Student: The target is an NTP pyrophosphohydrolase MazG-like domain-containing protein from the Terrabacteria group, possibly just one domain of it, and the binder is a nanobody.

Target sequence: MGKADELAFPNAMRTIQDFQAFHRWLDEKNSFNTDIFLNMTLLSGEVGEVAQVLKKVHWLTESERTSGEPAIPIEEALAQNRENLGQELADCLAYIFKLANYTGVDLQEAYLQKMETNMHRTWKVSKQEDEPAK

Starting nanobody: QVQLQESGGGLVQAGGSLRLSCAASGNKYDLFLMGWYRQAPGKEREFVAAIVEGGSTNYADSVKGRFTISRDNAKNTVYLQMNSLKPEDTAVYYCASAIGDYWGQGTQVTVSS

In silico complex, binder last:
């Protein structure tokens, strides 16, 4: 039986469900460790990488930098770091898809249900958010 | 560990229709993304259509509106309905799965003018 040549069908994948299916395939192909507590730790690491990129963006925008270099507008600082930020955000998404797979969550259904709730939520931010810390 | 078997090719006049089938067996994870490529004589293999196990699809611009990909997950079978066929559609059509890891042997489609 012939082995398929390496060809990419990436443009067919559109939905959260499609990306979950992709990650099921990738996990099986690579025999990745599916331990949910390990994978949550790895996700937290990727969130930290996002924070490091945004810290660099913030540093570039400071009006008085310790390096002596002039501050740049936030739009320019973001543009300089957009590729790295995208990579780190994509890593966060990958772990979220993997965790949904390992825990049996249909993430597309869960996300849509949650957002439907949020769209109809009545926000009493000043009243409820101003209550003393409990 | 995936086997793909195409069928349904043949000779058809321009404007006609054909329906290709690809029966698949093997690891279900390797079947999450399936589709069709084609190769005309003297040309490079080109993408035709793909379908994800959840139903999402993509088509090459040259076949949009004329070809429809579908799948029956219970039968592990993918179909390509080809309508309004043109001589330019003449090629060997290959079923593929995963991200191109597995291929069938191909089925010849010949569209006569």
């Amino acid at each position: 039986m012939g082995k398929a040549d390496e060809l990419a069908f990436p443009n067919a994948m559109r939905t959260i469900q499609d990306f979950q299916a992709f990650h099921r395939w990738l996990d099986e192909k690579n025999s990745f460790n599916t331990d949910i507590f390990l994978n949550m730790t790895l996700l937290s690491g990727e969130v930290g990488e996002v924070a490091q990129v945004l810290k660099k963006v913030h540093w570039l925008t400071e009006s008085e930098r310790t390096s002596g270099e002039p501050a740049i507008p936030i739009e320019e600082a973001l543009a300089q770091n957009r590729e790295n930020l995208g990579q780190e955000l994509a890593d966060c998404l990958a772990y979220i898809f993997k965790l949904a797979n390992y825990t049996g969550v249909d993430l597309q259904e869960a996300y849509l249900q949650k957002m439907e709730t949020n769209m109809h939520r009545t926000w009493k931010v000043s009243k409820q958010e101003d209550e003393p810390a409990k | 560990q995936v086997q793909l078997q195409e069928s349904g090719g043949g000779l058809v006049q321009a404007g006609g229709s054909l329906r290709l089938s690809c029966a698949a067996s093997g690891n279900k994870y390797d079947l999450f993304l399936m589709g069709w490529y084609r190769q005309a004589p003297g040309k490079e293999r080109e993408f035709v259509a793909a379908i994800v196990e959840g139903g999402s699809t993509n088509y090459a611009d040259s076949v949009k509106g004329r070809f429809t990909i579908s799948r029956d997950n219970a039968k592990n079978t993918v179909y390509l309905q080809m309508n309004s066929l043109k001589p330019e559609d003449t090629a060997v059509y290959y079923c593929a799965s995963a991200i191109g890891d597995y291929w069938g042997q191909g089925t010849q489609v010949t569209v006569s003018s």

Where do they meet?

Tutor: Near the target's N-terminus, along a loop carrying Phe9 and Arg14 and a helical stretch carrying Asp18, Phe22, Trp25 and Lys29. Numbering is sequential along each chain, without an antibody scheme. Every structure and outcome here is computed, not measured. Each candidate changes the template, the best nanobody so far, and is compared with it.

Student: What do Phe32Met, Leu33Val and Gly35Lys do together in CDR1?

Tutor: Predicted binding is much weaker, with no reliable pose. In the template, Phe32 rests against the target's Ala21, Phe22 and Trp25, while Leu33 meets its Phe9 and Gly35 grazes that ring. Losing nonpolar surface or putting a charge beside Phe9 could each be responsible.

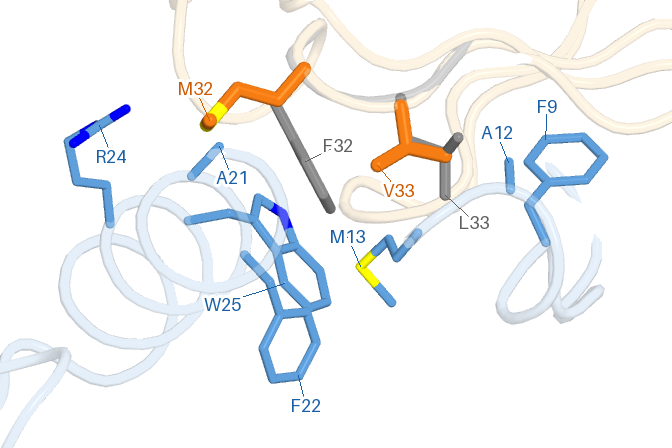
Phe32Met and Leu33Val on the template's pose near the target's Phe9, Phe22 and Trp25, with old side chains gray, new ones orange and target residues blue. These views use one predicted model apiece and draw its polar contacts as dashes; the text counts only contacts that most of the models share.

Student: And Phe32Tyr, Glu53Tyr and Gly100Leu?

Tutor: This candidate is predicted to bind far worse, and its placement is uncertain. It removes the salt bridge from Glu53 in CDR2 to the target's Arg24, adds a hydroxyl at a largely nonpolar contact, and enlarges Gly100 in CDR3, near the target's Ala4. Their effects cannot be separated.

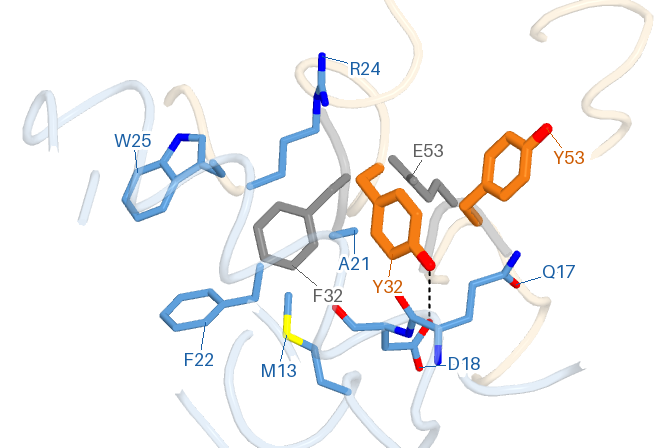
Phe32Tyr and Glu53Tyr near the target's Ala21, Phe22, Arg24 and Trp25.

Student: What about Ile99Lys alone, in CDR3?

Tutor: It is predicted to diminish binding sharply. Ile99 lies against the target's Phe22 and Trp25, and with lysine no convincing complex forms. Burying a charge against those rings is probably costly.

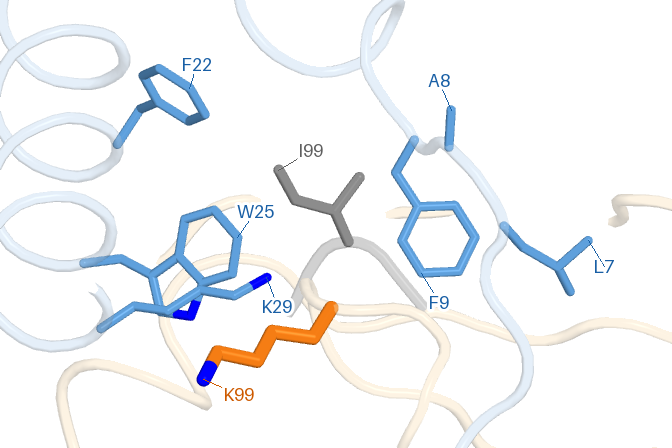
Ile99Lys on the template's pose near the target's Phe9, Phe22 and Trp25.

Student: How do Glu53Lys and Gly100Glu fare?

Tutor: The modelled interaction gets much weaker, leaving no dependable pose. Lysine would face the target's positive Arg24, where glutamate supplies an opposite charge. Replacing Gly100 may also restrict the CDR3 backbone, so repulsion is only one possible cause.

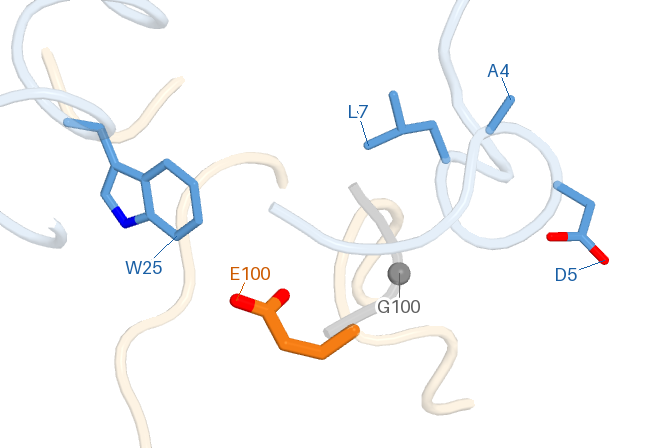
Gly100Glu near the target's Ala4, Asp5, Leu7 and Trp25.

Student: Suppose we combine Phe32Leu and Leu33Asp.

Tutor: Predicted binding is far weaker, and the nanobody finds no settled position. Leucine offers the target's Phe22 and Trp25 less surface than phenylalanine does. Aspartate, which prefers water, replaces a greasy contact with the target's Phe9. Either could hurt.

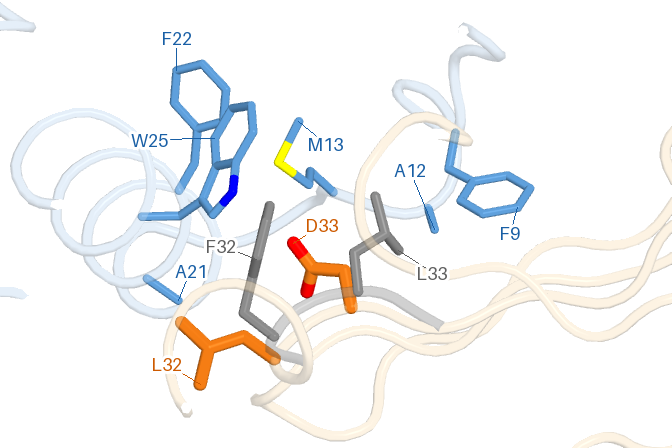
Phe32Leu and Leu33Asp on the template's pose near the target's Phe9, Phe22 and Trp25.

Student: What happens with Tyr29Met, Gly35Ala and Ile99Asn?

Tutor: The candidate is predicted to bind worse, without a trustworthy pose. It gives up the CDR1 tyrosine that leans on the target's Arg24 and Glu28, and adds a methyl near its Phe9. Polar asparagine also seems a poor partner for the target's Phe22 and Trp25, though no change is isolated.

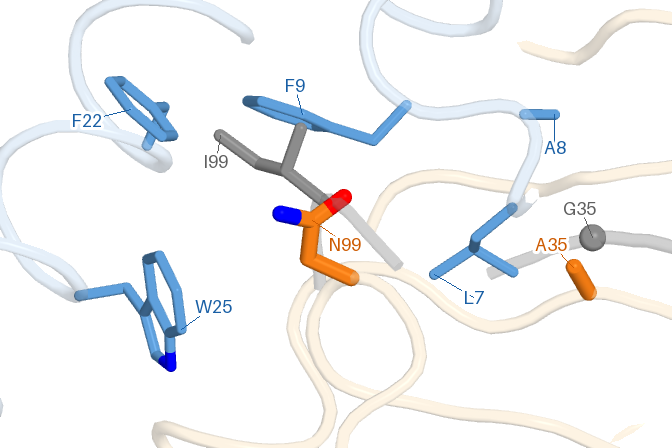
Ile99Asn and Gly35Ala near the target's Phe9, Phe22 and Trp25.

Student: And Phe32Val with Glu53Met?

Tutor: The pair is predicted to diminish binding greatly, and no clear pose emerges. Valine probably cannot span the target's Ala21, Phe22 and Trp25 as the ring does, and methionine cannot form a salt bridge with its Arg24.

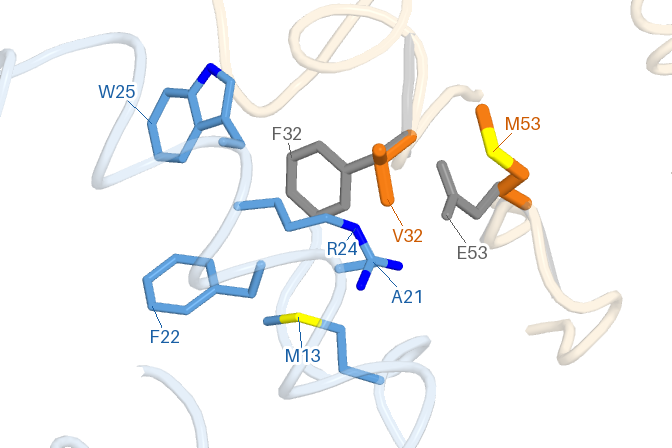
Phe32Val and Glu53Met on the template's pose near the target's Phe22, Arg24 and Trp25.

Student: What does Thr57Tyr do in CDR2?

Tutor: It is predicted to boost binding, and this candidate becomes the template. Thr57 only brushes the target's Ala12 and Arg14, whereas Tyr57 makes a backbone hydrogen bond to Arg14. Since that bond uses the main chain, tyrosine may help indirectly, by adjusting how CDR2 sits.

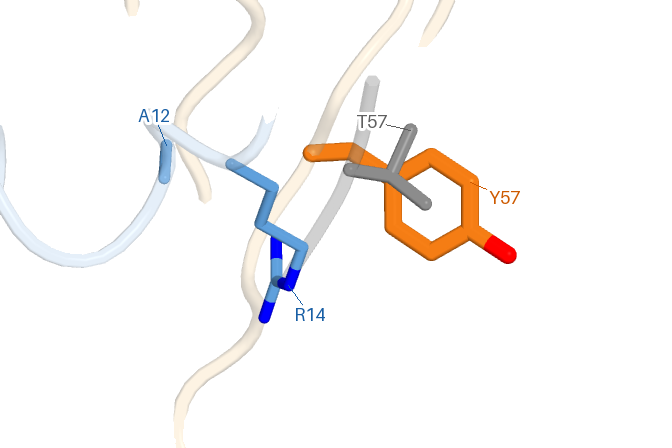
Thr57Tyr near the target's Ala12 and Arg14.

Student: How about Gly35Met alone?

Tutor: The modelled interaction gets far weaker, with no credible pose. Gly35 lies just beside the target's Phe9. Methionine would suit an aromatic neighbor chemically, so the likely trouble is lack of room.

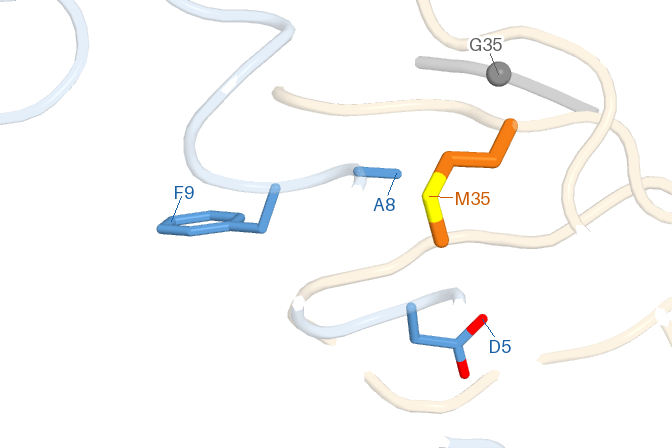
Gly35Met near the target's Asp5, Ala8 and Phe9.

Student: What about Asn58Asp, Ile99Ala and Asp101Lys?

Tutor: This candidate is predicted to bind much worse and cannot be placed with confidence. Asn58 sits against the target's Asn11 and Ala12, Ile99 against its Trp25, and Asp101 forms a salt bridge with its Lys29. Shrinking the isoleucine and reversing that charge in CDR3 are both plausible causes.

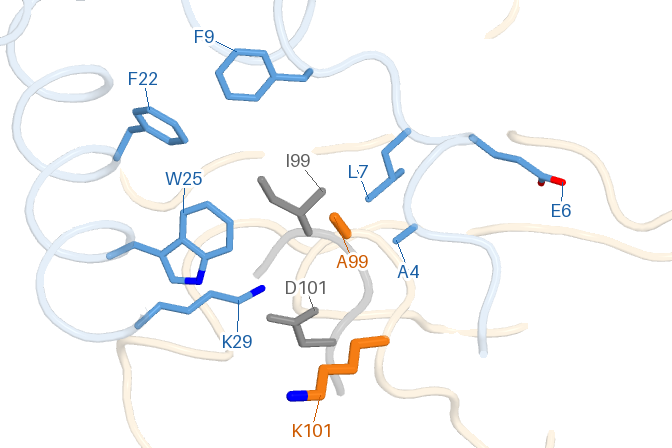
Ile99Ala and Asp101Lys near the target's Phe22, Trp25 and Lys29.

Student: And Tyr57Glu with Ile99Gly?

Tutor: Predicted binding is much weaker, and the pose shifts. Glu57 hardly reaches the target's Arg14, losing the backbone hydrogen bond despite its complementary charge. Gly99 loses the packing on the target's Trp25 and merely skims its Asp5. The binder's Phe32 picks up the target's Phe9, apparently without compensating.

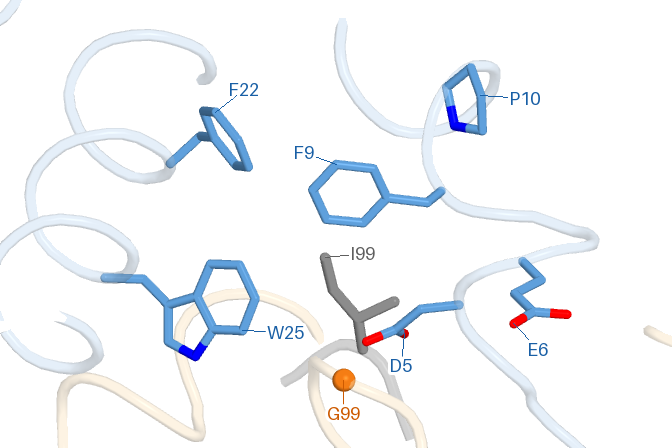
Ile99Gly near the target's Asp5, Phe9 and Trp25.

Student: What comes of Tyr29Asn, Phe32Asp and Ser97Arg?

Tutor: They are predicted to diminish binding heavily, leaving the pose unresolved. The CDR1 rings covering the target's helix from Ala21 to Glu28 become small polar groups, and a bulky charge replaces Ser97 at the edge of the target's Phe9. Any of these could spoil the nonpolar packing.

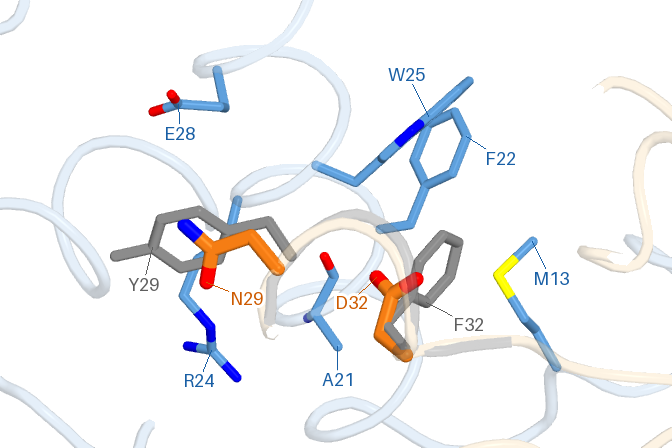
Phe32Asp and Tyr29Asn on the template's pose near the target's Phe22, Arg24, Trp25 and Glu28.

Student: What does Asn58Asp do by itself?

Tutor: Predicted binding is about the same, so the template stays. Aspartate keeps asparagine's packing on the target's Asn11 and Ala12 and adds a salt bridge with its Arg14. The cost of drawing charged groups out of water may cancel that attraction.

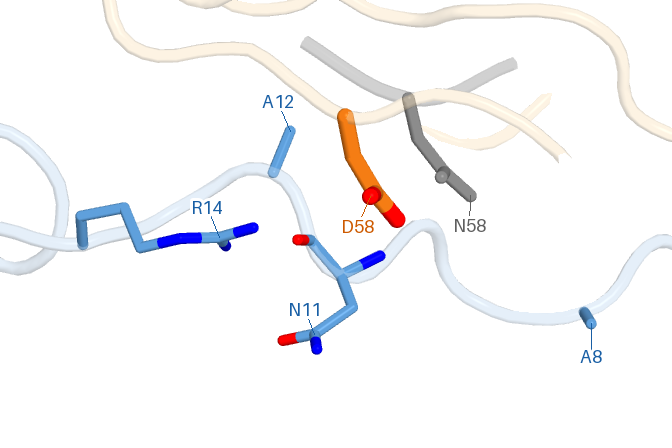
Asn58Asp near the target's Asn11, Ala12 and Arg14.

Student: And Ser56Met, nearby in CDR2?

Tutor: The modelled interaction gets much weaker, and no firm pose remains. Ser56 hydrogen-bonds to the target's Asp18. Methionine lacks the hydroxyl and probably crowds this polar spot.

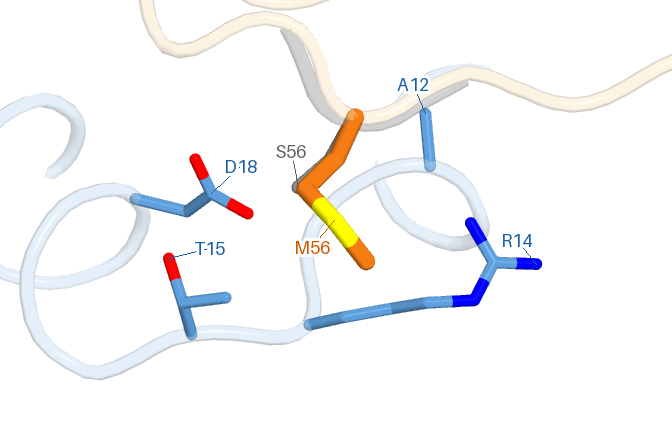
Ser56Met on the template's pose near the target's Arg14, Thr15 and Asp18.

Student: How do Leu33Ile, Ala96Ile and Ile99Met fare?

Tutor: The candidate is predicted to bind better, and all three changes enter the template. Ile33 keeps the contact with the target's Phe9, and Ile96 in CDR3 presses on that ring where alanine only grazes it. Met99 retains the target's Trp25 and also reaches its Pro10 and Met13. Fuller nonpolar packing is a reasonable explanation, but no single change can claim the credit.

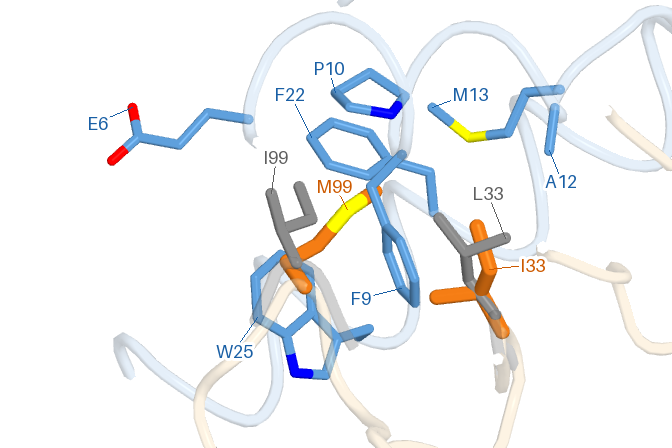
Ile99Met and Leu33Ile near the target's Phe9, Pro10, Met13 and Trp25.

Student: What about Gly35Ser?

Tutor: Predicted binding is far weaker. Ser35 lightly touches the target's Pro10 instead of its Phe9. The binder's Tyr37, Phe47 and Ala50 all lose their packing on Phe9, although its Met99 gains that contact. Even a small side chain seems to displace the ring, suggesting that glycine provides the space it needs.

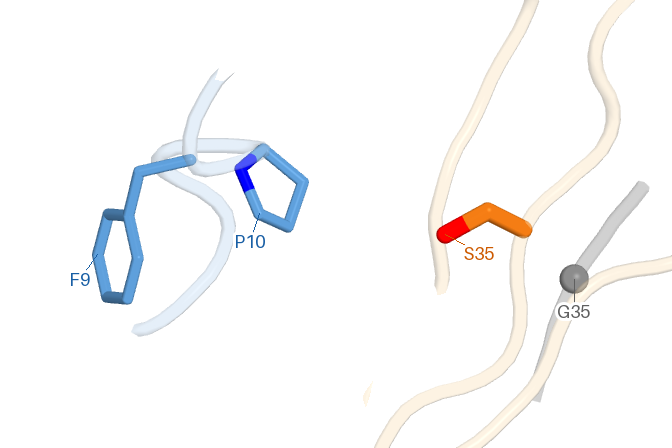
Gly35Ser near the target's Phe9 and Pro10.

Student: And Phe32Tyr, Gly54Tyr and Gly100Tyr?

Tutor: These are predicted to diminish binding severely, with no reliable placement. Phe32 now nestles against the target's Met13 as well as Ala21, Phe22 and Trp25, where a hydroxyl may fit badly. The glycines just skirt the target's Asp18 and Met1, respectively, and large rings could clash or distort their loops.

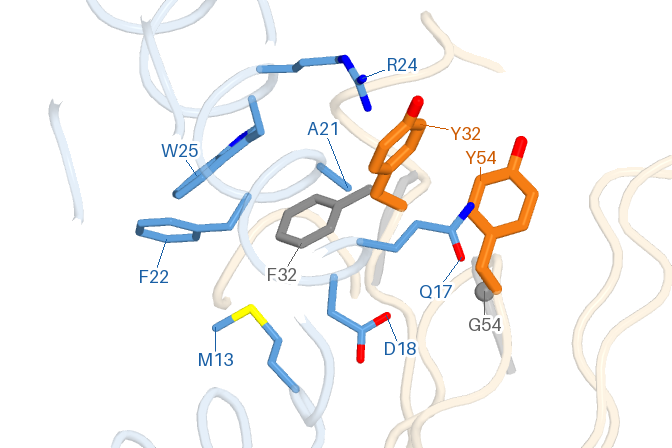
Phe32Tyr and Gly54Tyr on the template's pose near the target's Met13, Asp18, Phe22 and Trp25.

Student: What happens with Asn58Asp and Ala98Gly?

Tutor: The modelled interaction gets stronger, and both changes are kept. Asp58 again adds a salt bridge with the target's Arg14 while staying against its Asn11 and Ala12. Gly98 in CDR3 has only slight contact with the target's Trp25, which alanine packs against. The contacts do not fully explain the gain, since Asn58Asp alone makes little difference in the earlier template. Glycine may let CDR3 settle, or the newer template may suit the salt bridge.

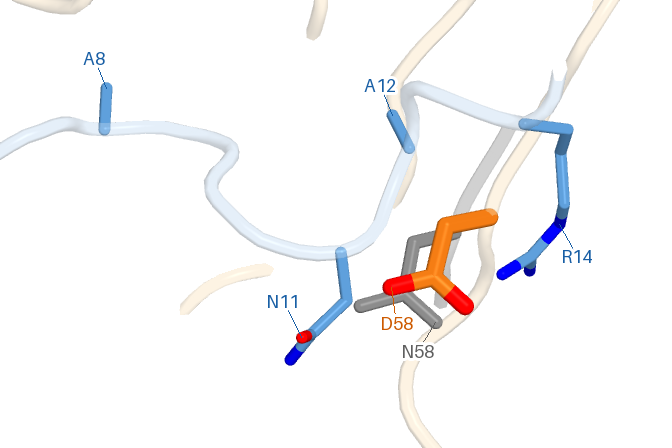
Asn58Asp near the target's Asn11, Ala12 and Arg14.

Student: Which design is best overall?

Tutor: That one, which carries Leu33Ile, Thr57Tyr, Asn58Asp, Ala96Ile, Ala98Gly and Ile99Met. It is predicted to bind far better than the starting nanobody, though confidence in its interface is moderate.

Final nanobody: QVQLQESGGGLVQAGGSLRLSCAASGNKYDLFIMGWYRQAPGKEREFVAAIVEGGSYDYADSVKGRFTISRDNAKNTVYLQMNSLKPEDTAVYYCISGMGDYWGQGTQVTVSS

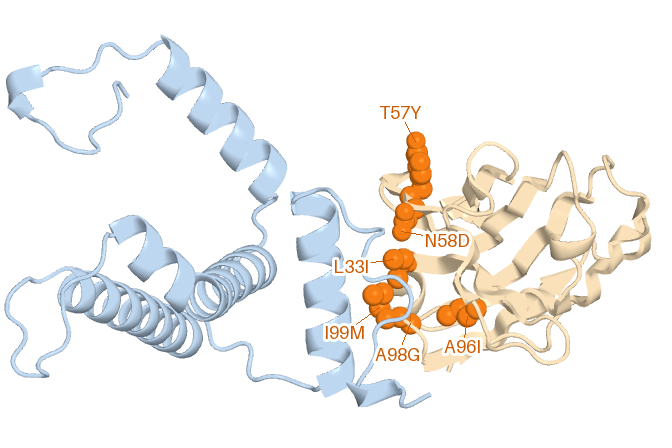
The whole final complex, with the target pale blue, the binder pale orange and side chains that differ from the start as orange spheres.

Student: So what does this target want from a binder?

Tutor: The predictions favor a roomy nonpolar pocket for the target's Phe9. The binder lines it with Ile33, Ala50, Ile96, Met99 and the framework's Tyr37 and Phe47, while Gly35 appears to leave the necessary space.

On the target's helix, they favor the binder's Phe32 against Phe22 and Trp25, with Tyr29 against Arg24 and Glu28, although those binder positions change only in combinations. The binder's position 99 does best with a sizable nonpolar side chain, and in the final model its methionine spans the target's Leu7, Phe9 and Trp25.

Polar contacts complete the interface. The binder's Ser56 hydrogen-bonds to the target's Asp18, and its Asp30 to the target's Trp25. Its Tyr57 backbone and Asp58 engage the target's Arg14, and its Asp101 pairs with the target's Lys29.

The predictions argue against any tested side chain at binder position 35, a charge like lysine's at 99, and trading the small hydroxyl at 56 for nonpolar bulk. Less directly, they discourage replacing the binder's Phe32 or pointing positive charges at the target's Arg24 and Lys29.